# Reading a nanobody interface on a DUF4258 protein

The surface this nanobody covers is built from several strands, one face of a helix and the neighbouring loops, and it mixes charged side chains with aromatic and aliphatic ones. It belongs to a DUF4258 domain-containing protein from Mclasvirinae.

Target sequence: MLYRITHHKHLHGDEYAIDGRTVHENLSERAAIRQLQQIAISYTAGGWTTRIDGYVLTASIKGGAIKTLYRVYAQD

Starting nanobody: QVQLQESGGGLVQAGGSLRLSCAASGSISSISDMTWYRQAPGKQREWVATMLDSGRIKYASSVEGRFTLSRDNAKNTVYLQMNSLKPEDTAVYYCNLEYGTRAYWGQGTQVTVSS

Here is the predicted structure of the unmutated complex.
């Protein structure tokens, strides 16, 4: 089973991604989760608050209404 | 290796206008998600406006109708045109670029609006 990671942005409380794009693909599940963790480290170093919940990374700026998401999906 | 440089800040009277620039340089092929934040002394950082990779633009309600984002792809630069400025707009303005899987900040530019 191969996995991909997609990037999304949620603006002002929108539930779903406004612009989604693939940033990694053809990963094993373990590699995808490791990559999600590396992305979180990079955003945290840049001053973002990050949280990983399963297959989803959320990054936000304190007090901001905008969120960045990275999601792991199984490939067909 | 991406660097951001804000410019265009300054002192202006209420009702005036300023245009801020955020120029990206280094290993970058195009502008992607570019966001302006601002921070006034003693306050939390506040979202101002975002230009998404697709070209879609969103504004905070406090600035909508007064501020306009635009970009010059040849220069990898995003502009924030600020019209009808109010003293409440006084802050350091920061640009943020999300490119690839990383986020980059500029150093900020001061905007001061006198009454």
């Amino acid at each position: 089973m191969l996995y991909r990671i997609t990037h999304h942005k949620h603006l002002h409380g929108d539930e779903y991604a406004i612009d989604g794009r693939t940033v990694h693909e053809n990963l094993s599940e373990r590699a995808a989760i490791r990559q999600l963790q590396q992305i979180a480290i990079s955003y945290t170093a840049g001053g973002w608050t990050t949280r990983i919940d399963g297959y989803v990374l959320t990054a936000s700026i304190k007090g901001g209404a905008i969120k960045t998401l990275y999601r792991v999906y199984a490939q067909d | 290796q991406v660097q951001l440089q804000e410019s265009g800040g300054g002192l202006v009277q209420a009702g005036g206008s300023l245009r801020l620039s955020c120029a990206a340089s280094g290993s970058i092929s195009s502008i992607s998600d570019m966001t302006w934040y601002r921070q006034a002394p003693g306050k939390q950082r506040e979202w101002v406006a975002t230009m998404l990779d697709s070209g879609r633009i969103k504004y905070a309600s406090s600035v909508e109708g007064r501020f306009t984002l635009s970009r010059d792809n040849a220069k990898n630069t995003v502009y924030l045109q600020m019209n009808s400025l109010k003293p409440e707009d006084t802050a350091v303005y920061y640009c943020n670029l999300e490119y690839g899987t990383r986020a980059y900040w500029g150093q900020g530019t001061q905007v001061t609006v006198s009454s």

All structures and changes in binding here are computed, not measured. Numbering runs sequentially along each chain, without an antibody numbering scheme. Replacements are always in the binder, and each trial is compared with the parent, the best design so far.

## Trial 1: T101M

T101, in CDR3, rests against target V23 and I39. The T101M variant is predicted to perform on par with the parent. Methionine keeps both contacts and reaches target H24, Q35 and Y70, but the wider contact brings no clear gain, and the replacement is not kept.

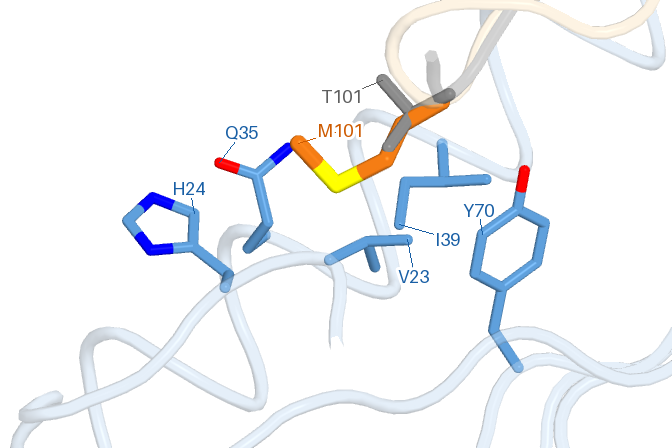
T101M beside target V23, H24, Q35, I39 and Y70, with the old side chain gray, the new one orange and target residues blue. Only one of the repeated predictions is pictured each time, with dashes for its possible hydrogen bonds; the text goes by what most predictions agree on, which may be fewer bonds.

## Trial 2: I31D, M34V and E98L

I31 and M34, in CDR1, make no steady target contact. E98, in CDR3, forms a salt bridge with target K9, hydrogen-bonds to Y43 and T68, and lies against W48. Together, the replacements reduce predicted affinity.

The pose shifts, with L98 against target W48 and I66 and neither CDR1 position engaged. Leucine cannot reproduce glutamate's polar bonds, a likely cost, though this trial cannot separate the three changes.

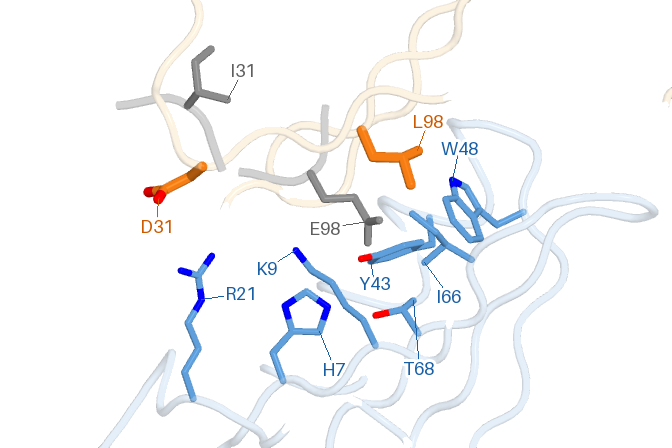
E98L and I31D, with target H7, K9, R21, Y43, W48, I66 and T68.

## Trial 3: I31D

I31, which has no steady partner, is now the only residue replaced. Taken alone, I31D is expected to bind more tightly than the parent, and it is carried forward.

The D31 backbone hydrogen-bonds to target R21, while binder R56 gains a salt bridge with target D19. Since the new bond at position 31 uses the backbone, aspartate may act by helping the loop settle.

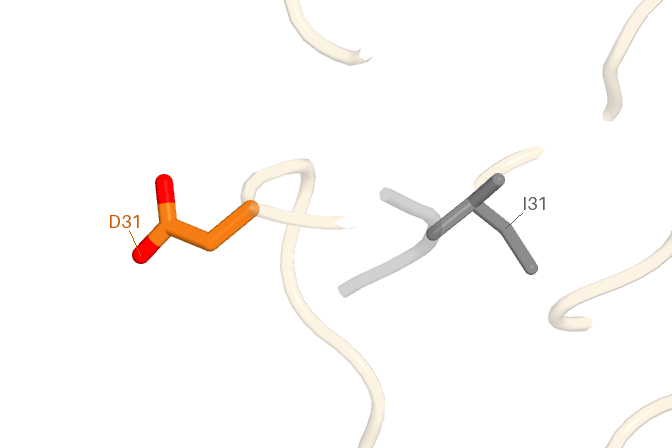
I31D, with the old binder laid onto the new pose and no target residue near enough to draw.

## Trial 4: D53T

D53, in CDR2, forms a salt bridge with target R21. Predicted binding improves after D53T, which joins the parent.

Threonine hydrogen-bonds to the same arginine. Elsewhere, binder D33 gains a hydrogen bond to target H7, and binder R102 one to target S42. These may outweigh the lost charge pair.

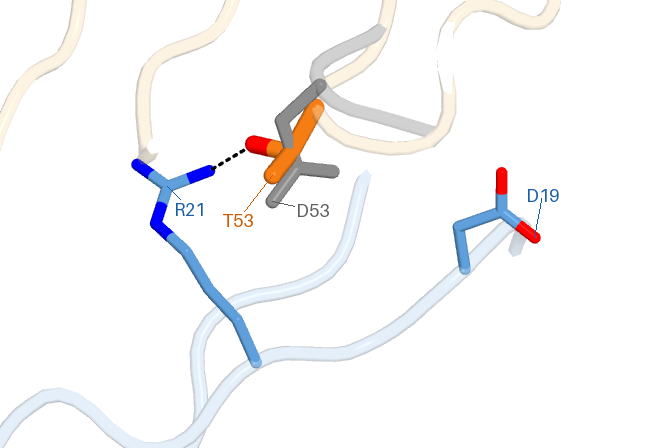
D53T beside target D19 and R21.

## Trial 5: A103S

A103, in CDR3, sits against target Y43 and W48. By prediction, the A103S mutant should bind just as the parent does. Serine keeps both contacts and hydrogen-bonds to W48, perhaps only repaying the cost of taking its hydroxyl out of water. Alanine stays.

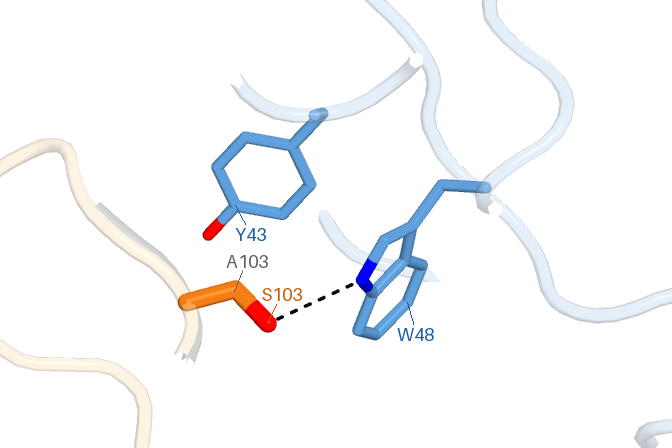
A103S beside target Y43 and W48.

## Trial 6: R102L

R102, in CDR3, hydrogen-bonds to target S42. With R102L, the modelled binder holds the target less firmly. Leucine only grazes target S42, Y43 and Y70, so in this parent it probably gives up a polar bond without gaining useful packing.

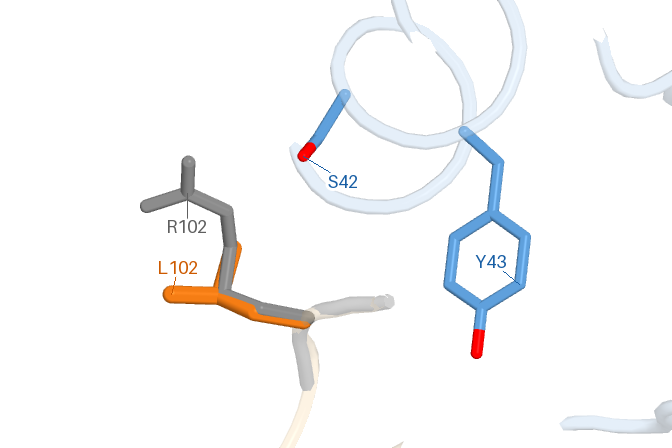
R102L beside target S42 and Y43.

## Trial 7: D33F

D33, in CDR1, hydrogen-bonds to target H7 and forms a salt bridge with R21. The D33F variant performs on par with the parent in the prediction. The ring lies against target H7, H8, K9 and D19, so packing appears to compensate for the lost polar bonds. The parent is unchanged.

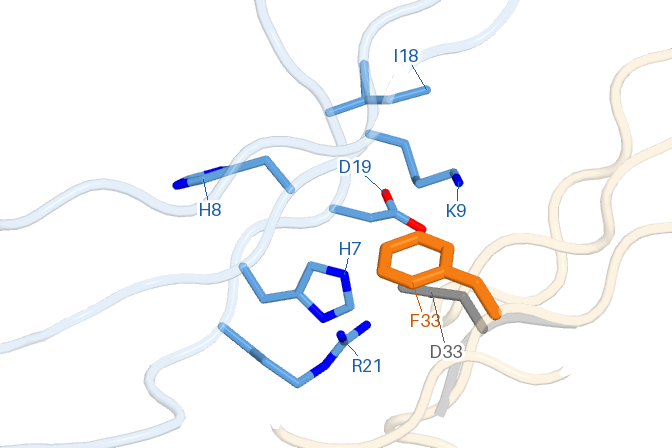
D33F among target H7, H8, K9, I18, D19 and R21.

## Trial 8: T53R, T101M and A103S

T53 hydrogen-bonds to target R21, T101 contacts target V23, I39 and Y70, and A103 rests on target Y43 and W48. The combination is neutral for predicted affinity and is set aside.

R53 lies along target R21 and hydrogen-bonds to H7 and the D19 backbone, while M101 and S103 repeat their earlier contacts. Binder D33, E98 and R102 each lose a hydrogen bond, which may cancel the gains.

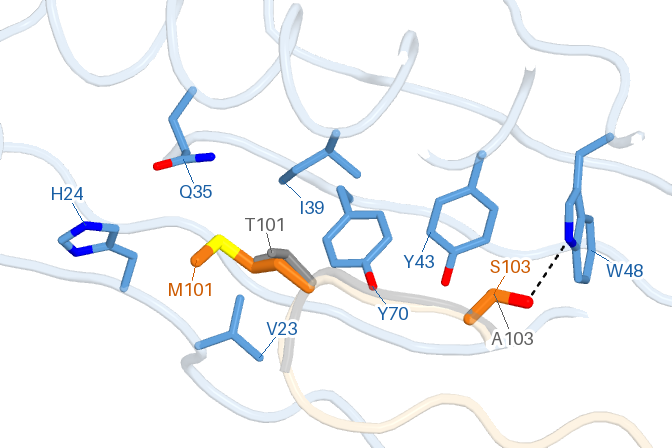
T101M and A103S, with target V23, H24, Q35, I39, Y43, W48 and Y70.

## Trial 9: L52G, T53R and T101M

L52, in CDR2, contacts target K9, I18 and D19. T53 again starts bonded to target R21, and T101 against target V23, I39 and Y70. This variant is expected to bind more tightly than the parent, and all three replacements are carried forward.

G52 only brushes target I18, R53 lies against target R21 despite their like charges, and M101 fills its wider patch. Binder T50 now reaches target K9, and binder R56 bonds to the target A17 backbone. Glycine may let CDR2 settle differently, but no variant isolates its effect.

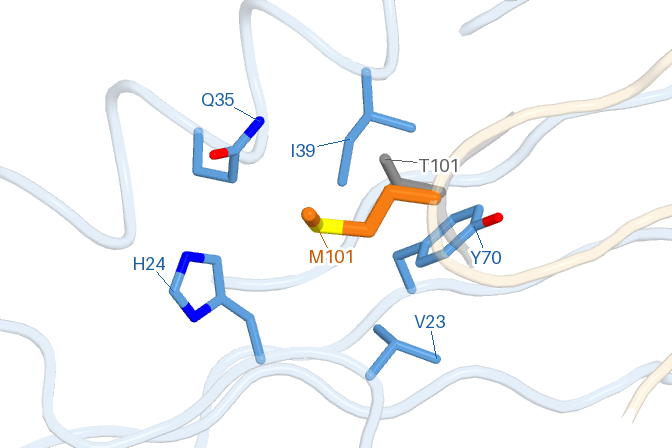
T101M beside target V23, H24, Q35, I39 and Y70.

## Trial 10: A103Y

A103 still rests on target Y43 and W48. Predicted binding falls sharply after A103Y, and no reliable pose emerges. Since serine was tolerated, the likely problem is size: a tyrosine ring may not fit beside these two aromatics.

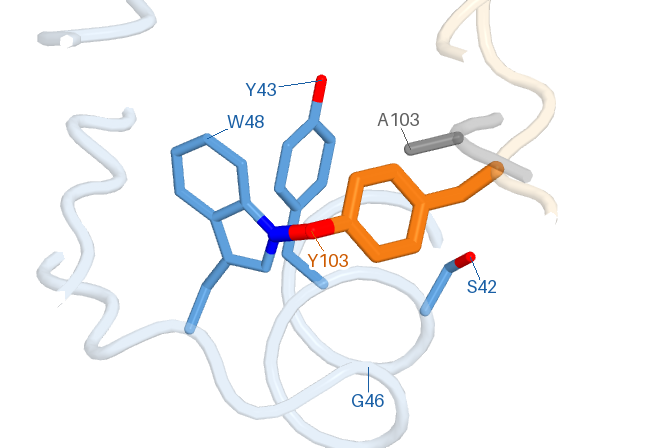
A103Y near target S42, Y43, G46 and W48.

## Trial 11: S32N, G100R and R102M

S32, in CDR1, grazes target R21. In CDR3, the G100 backbone hydrogen-bonds to target Y70, while R102 now only brushes target S42, Y43 and Y70. The triple mutant should, by prediction, bind as the parent does, and it is not adopted.

All three new side chains touch the target only lightly, and the backbone bond at position 100 is gone. These positions seem fairly tolerant.

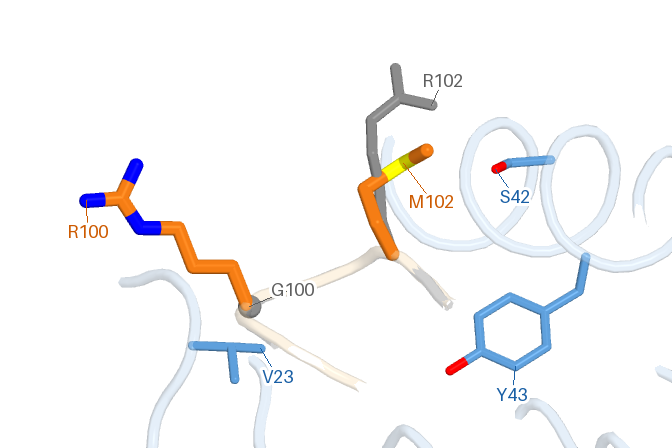
G100R and R102M, with target V23, S42 and Y43.

## Trial 12: D31M, T50A and R53K

D31 lightly touches target R21, and R53 lies against it. T50, in CDR2, contacts target K9, I18 and I66. With these replacements, the modelled binder holds the target far less firmly.

M31 has no steady partner, and A50 scarcely reaches target I18 and I66. K53 contacts target G20 and R21 and bonds to D19 through its own backbone. Lost packing at position 50 and the removal of the helpful D31 are both plausible causes.

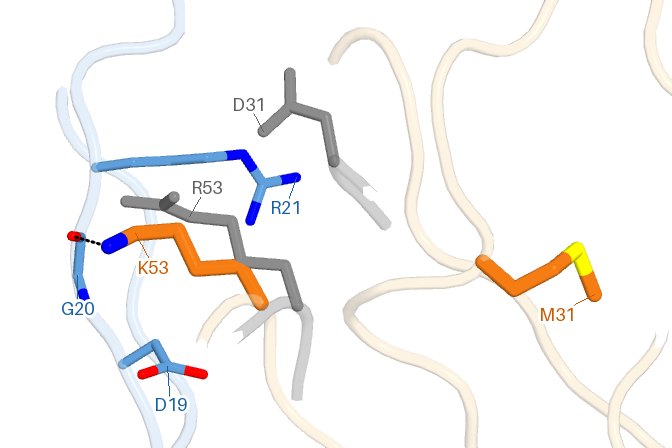
R53K and D31M, with target D19, G20 and R21.

## Trial 13: E98T

E98 pairs with target K9, hydrogen-bonds to H7, Y43 and T68, and bonds to R21 through its backbone. The E98T variant is predicted to perform far worse than the parent, with no dependable pose.

This single change isolates position 98. Threonine is polar, but probably too short to span these partners, and it has no charge to offer the lysine.

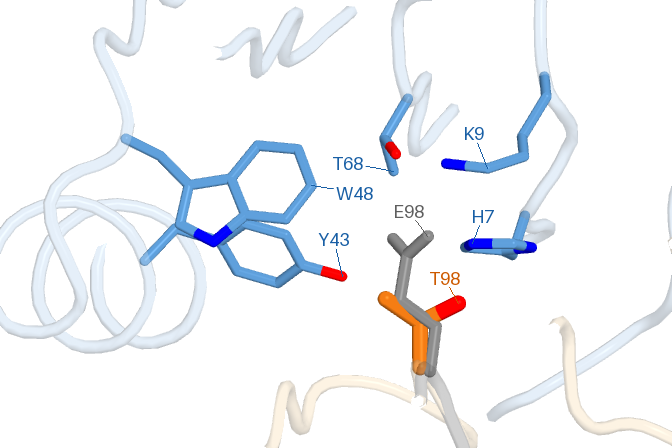
E98T laid onto the parent's pose, with target H7, K9, Y43, W48 and T68.

## Trial 14: G52L, E98A and M101T

G52 skims target I18, E98 holds its polar network, and M101 contacts target V23, H24, Q35, I39 and Y70. The replacements greatly reduce predicted affinity, leaving the pose uncertain. Two of them restore residues found in earlier parents, so losing glutamate is the likeliest cause, though it is not isolated here.

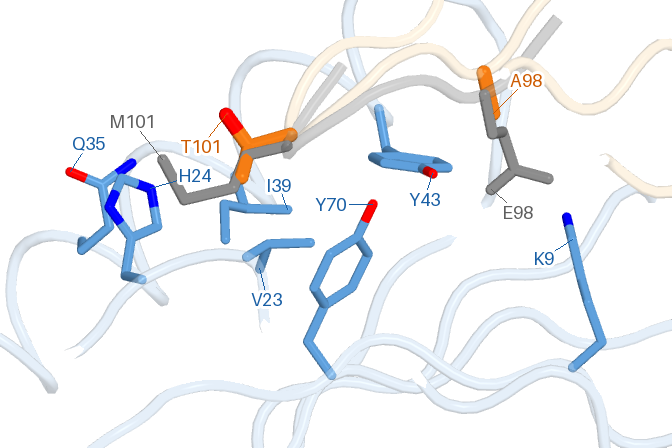
M101T and E98A, with target K9, V23, H24, Q35, I39, Y43 and Y70.

## Trial 15: R102M

R102 makes only glancing contact with target S42, Y43 and Y70. Taken alone, R102M is expected to bind about as tightly as the parent, and arginine stays.

Methionine brushes the same residues. Unlike in trial 6, the parent has no hydrogen bond here to lose, which may explain the different outcome.

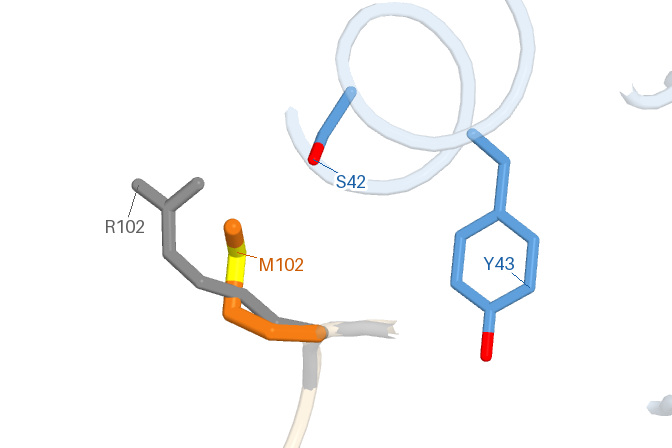
R102M beside target S42 and Y43.

## Trial 16: D33E, T50I and G100P

D33 pairs with target R21, T50 contacts target K9, I18 and I66, and the G100 backbone bonds to target Y70. Predicted binding drops steeply after these replacements.

With no trustworthy pose, contacts cannot explain the loss. Proline may distort CDR3, or the larger residues at 33 and 50 may crowd the interface.

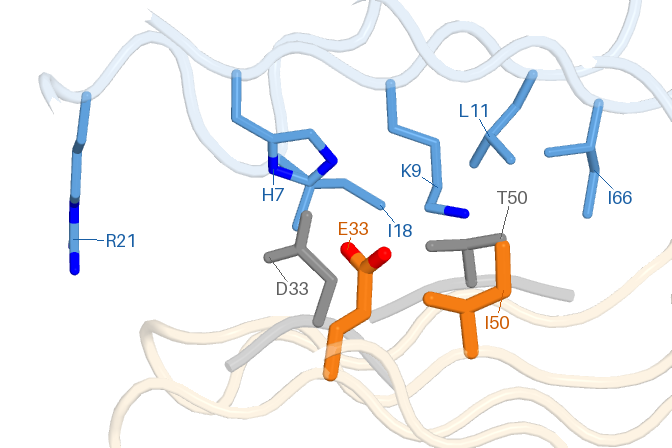
T50I and D33E, with target H7, K9, L11, I18, R21 and I66.

## Trial 17: T50E

T50 sits against target K9, I18 and I66. The T50E mutant is predicted to bind far less avidly than the parent.

Glutamate instead touches target L11, hydrogen-bonds to H12 and forms a salt bridge with K67. Meanwhile, binder W47 leaves target L11 and A65, and binder R45 leaves target I61. The new polar bonds apparently cannot repay the disrupted packing.

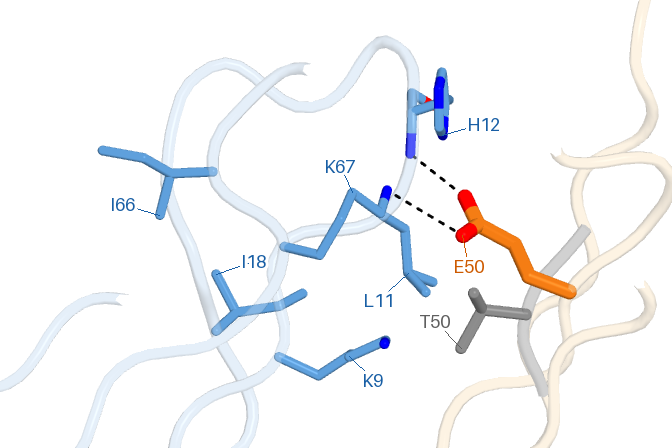
T50E among target K9, L11, H12, I18, I66 and K67.

## Trial 18: K58I, R102S and A103V

K58, in CDR2, forms a salt bridge with target D14 and touches A17. R102 skims target S42, Y43 and Y70, and A103 rests on target Y43 and W48. With these replacements, the modelled binder holds the target much less firmly.

I58 contacts target I18, S102 grazes target S42, and V103 retains its aromatic neighbours. Valine may crowd that site. The lost salt bridge could contribute, although it also disappeared in trial 11 without a net penalty.

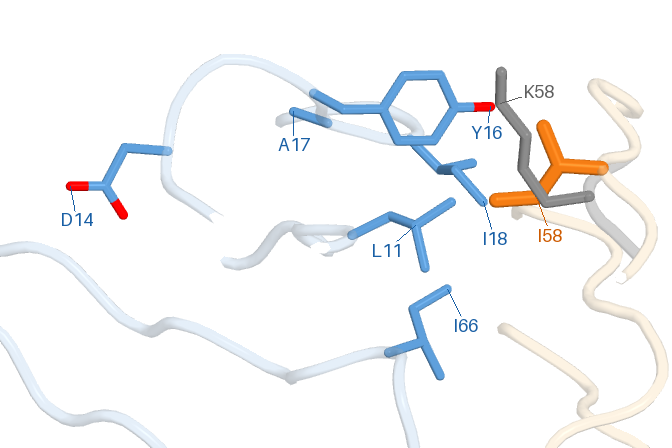
K58I among target L11, D14, Y16, A17, I18 and I66.

## What this target wants from a binder

The best design comes from trial 9 and carries I31D, L52G, D53R and T101M. Its interface is modelled with confidence, and its predicted binding is far better than that of the starting nanobody.

Final nanobody: QVQLQESGGGLVQAGGSLRLSCAASGSISSDSDMTWYRQAPGKQREWVATMGRSGRIKYASSVEGRFTLSRDNAKNTVYLQMNSLKPEDTAVYYCNLEYGMRAYWGQGTQVTVSS

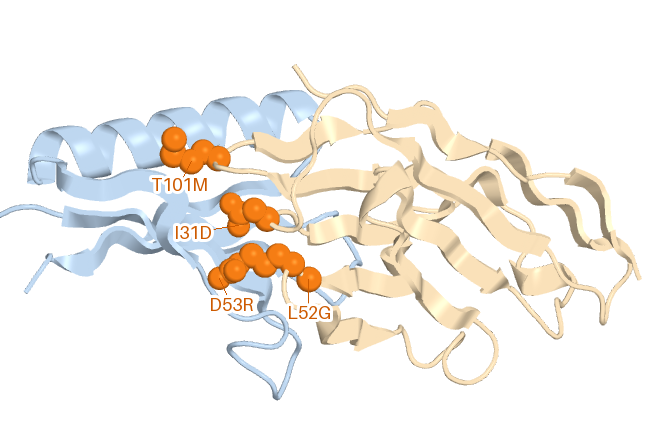
The final complex, with the target pale blue, the binder pale orange and side chains that differ from the start as orange spheres.

Above all, the predictions favor glutamate at binder position 98, with the reach and charge to join target H7, K9, Y43 and T68. They also favor a small residue at 103 against target Y43 and W48, threonine at 50 beside target I18 and I66, and aspartate at 31. G52, R53 and M101 are favored as a set, while positions 33 and 102 accept some substitutes.

Around this core, binder R56 and K58 meet the acidic target loop bearing D14 and D19. Binder framework residues Y37, R45, W47 and W105 cover hydrophobic target surface at L11, W48, I61, A65 and I66.

The predictions argue against replacing E98, putting a bulky ring at 103, or introducing an acid at 50. An added contact is not enough by itself, and it seems most useful when the existing polar network and packing survive.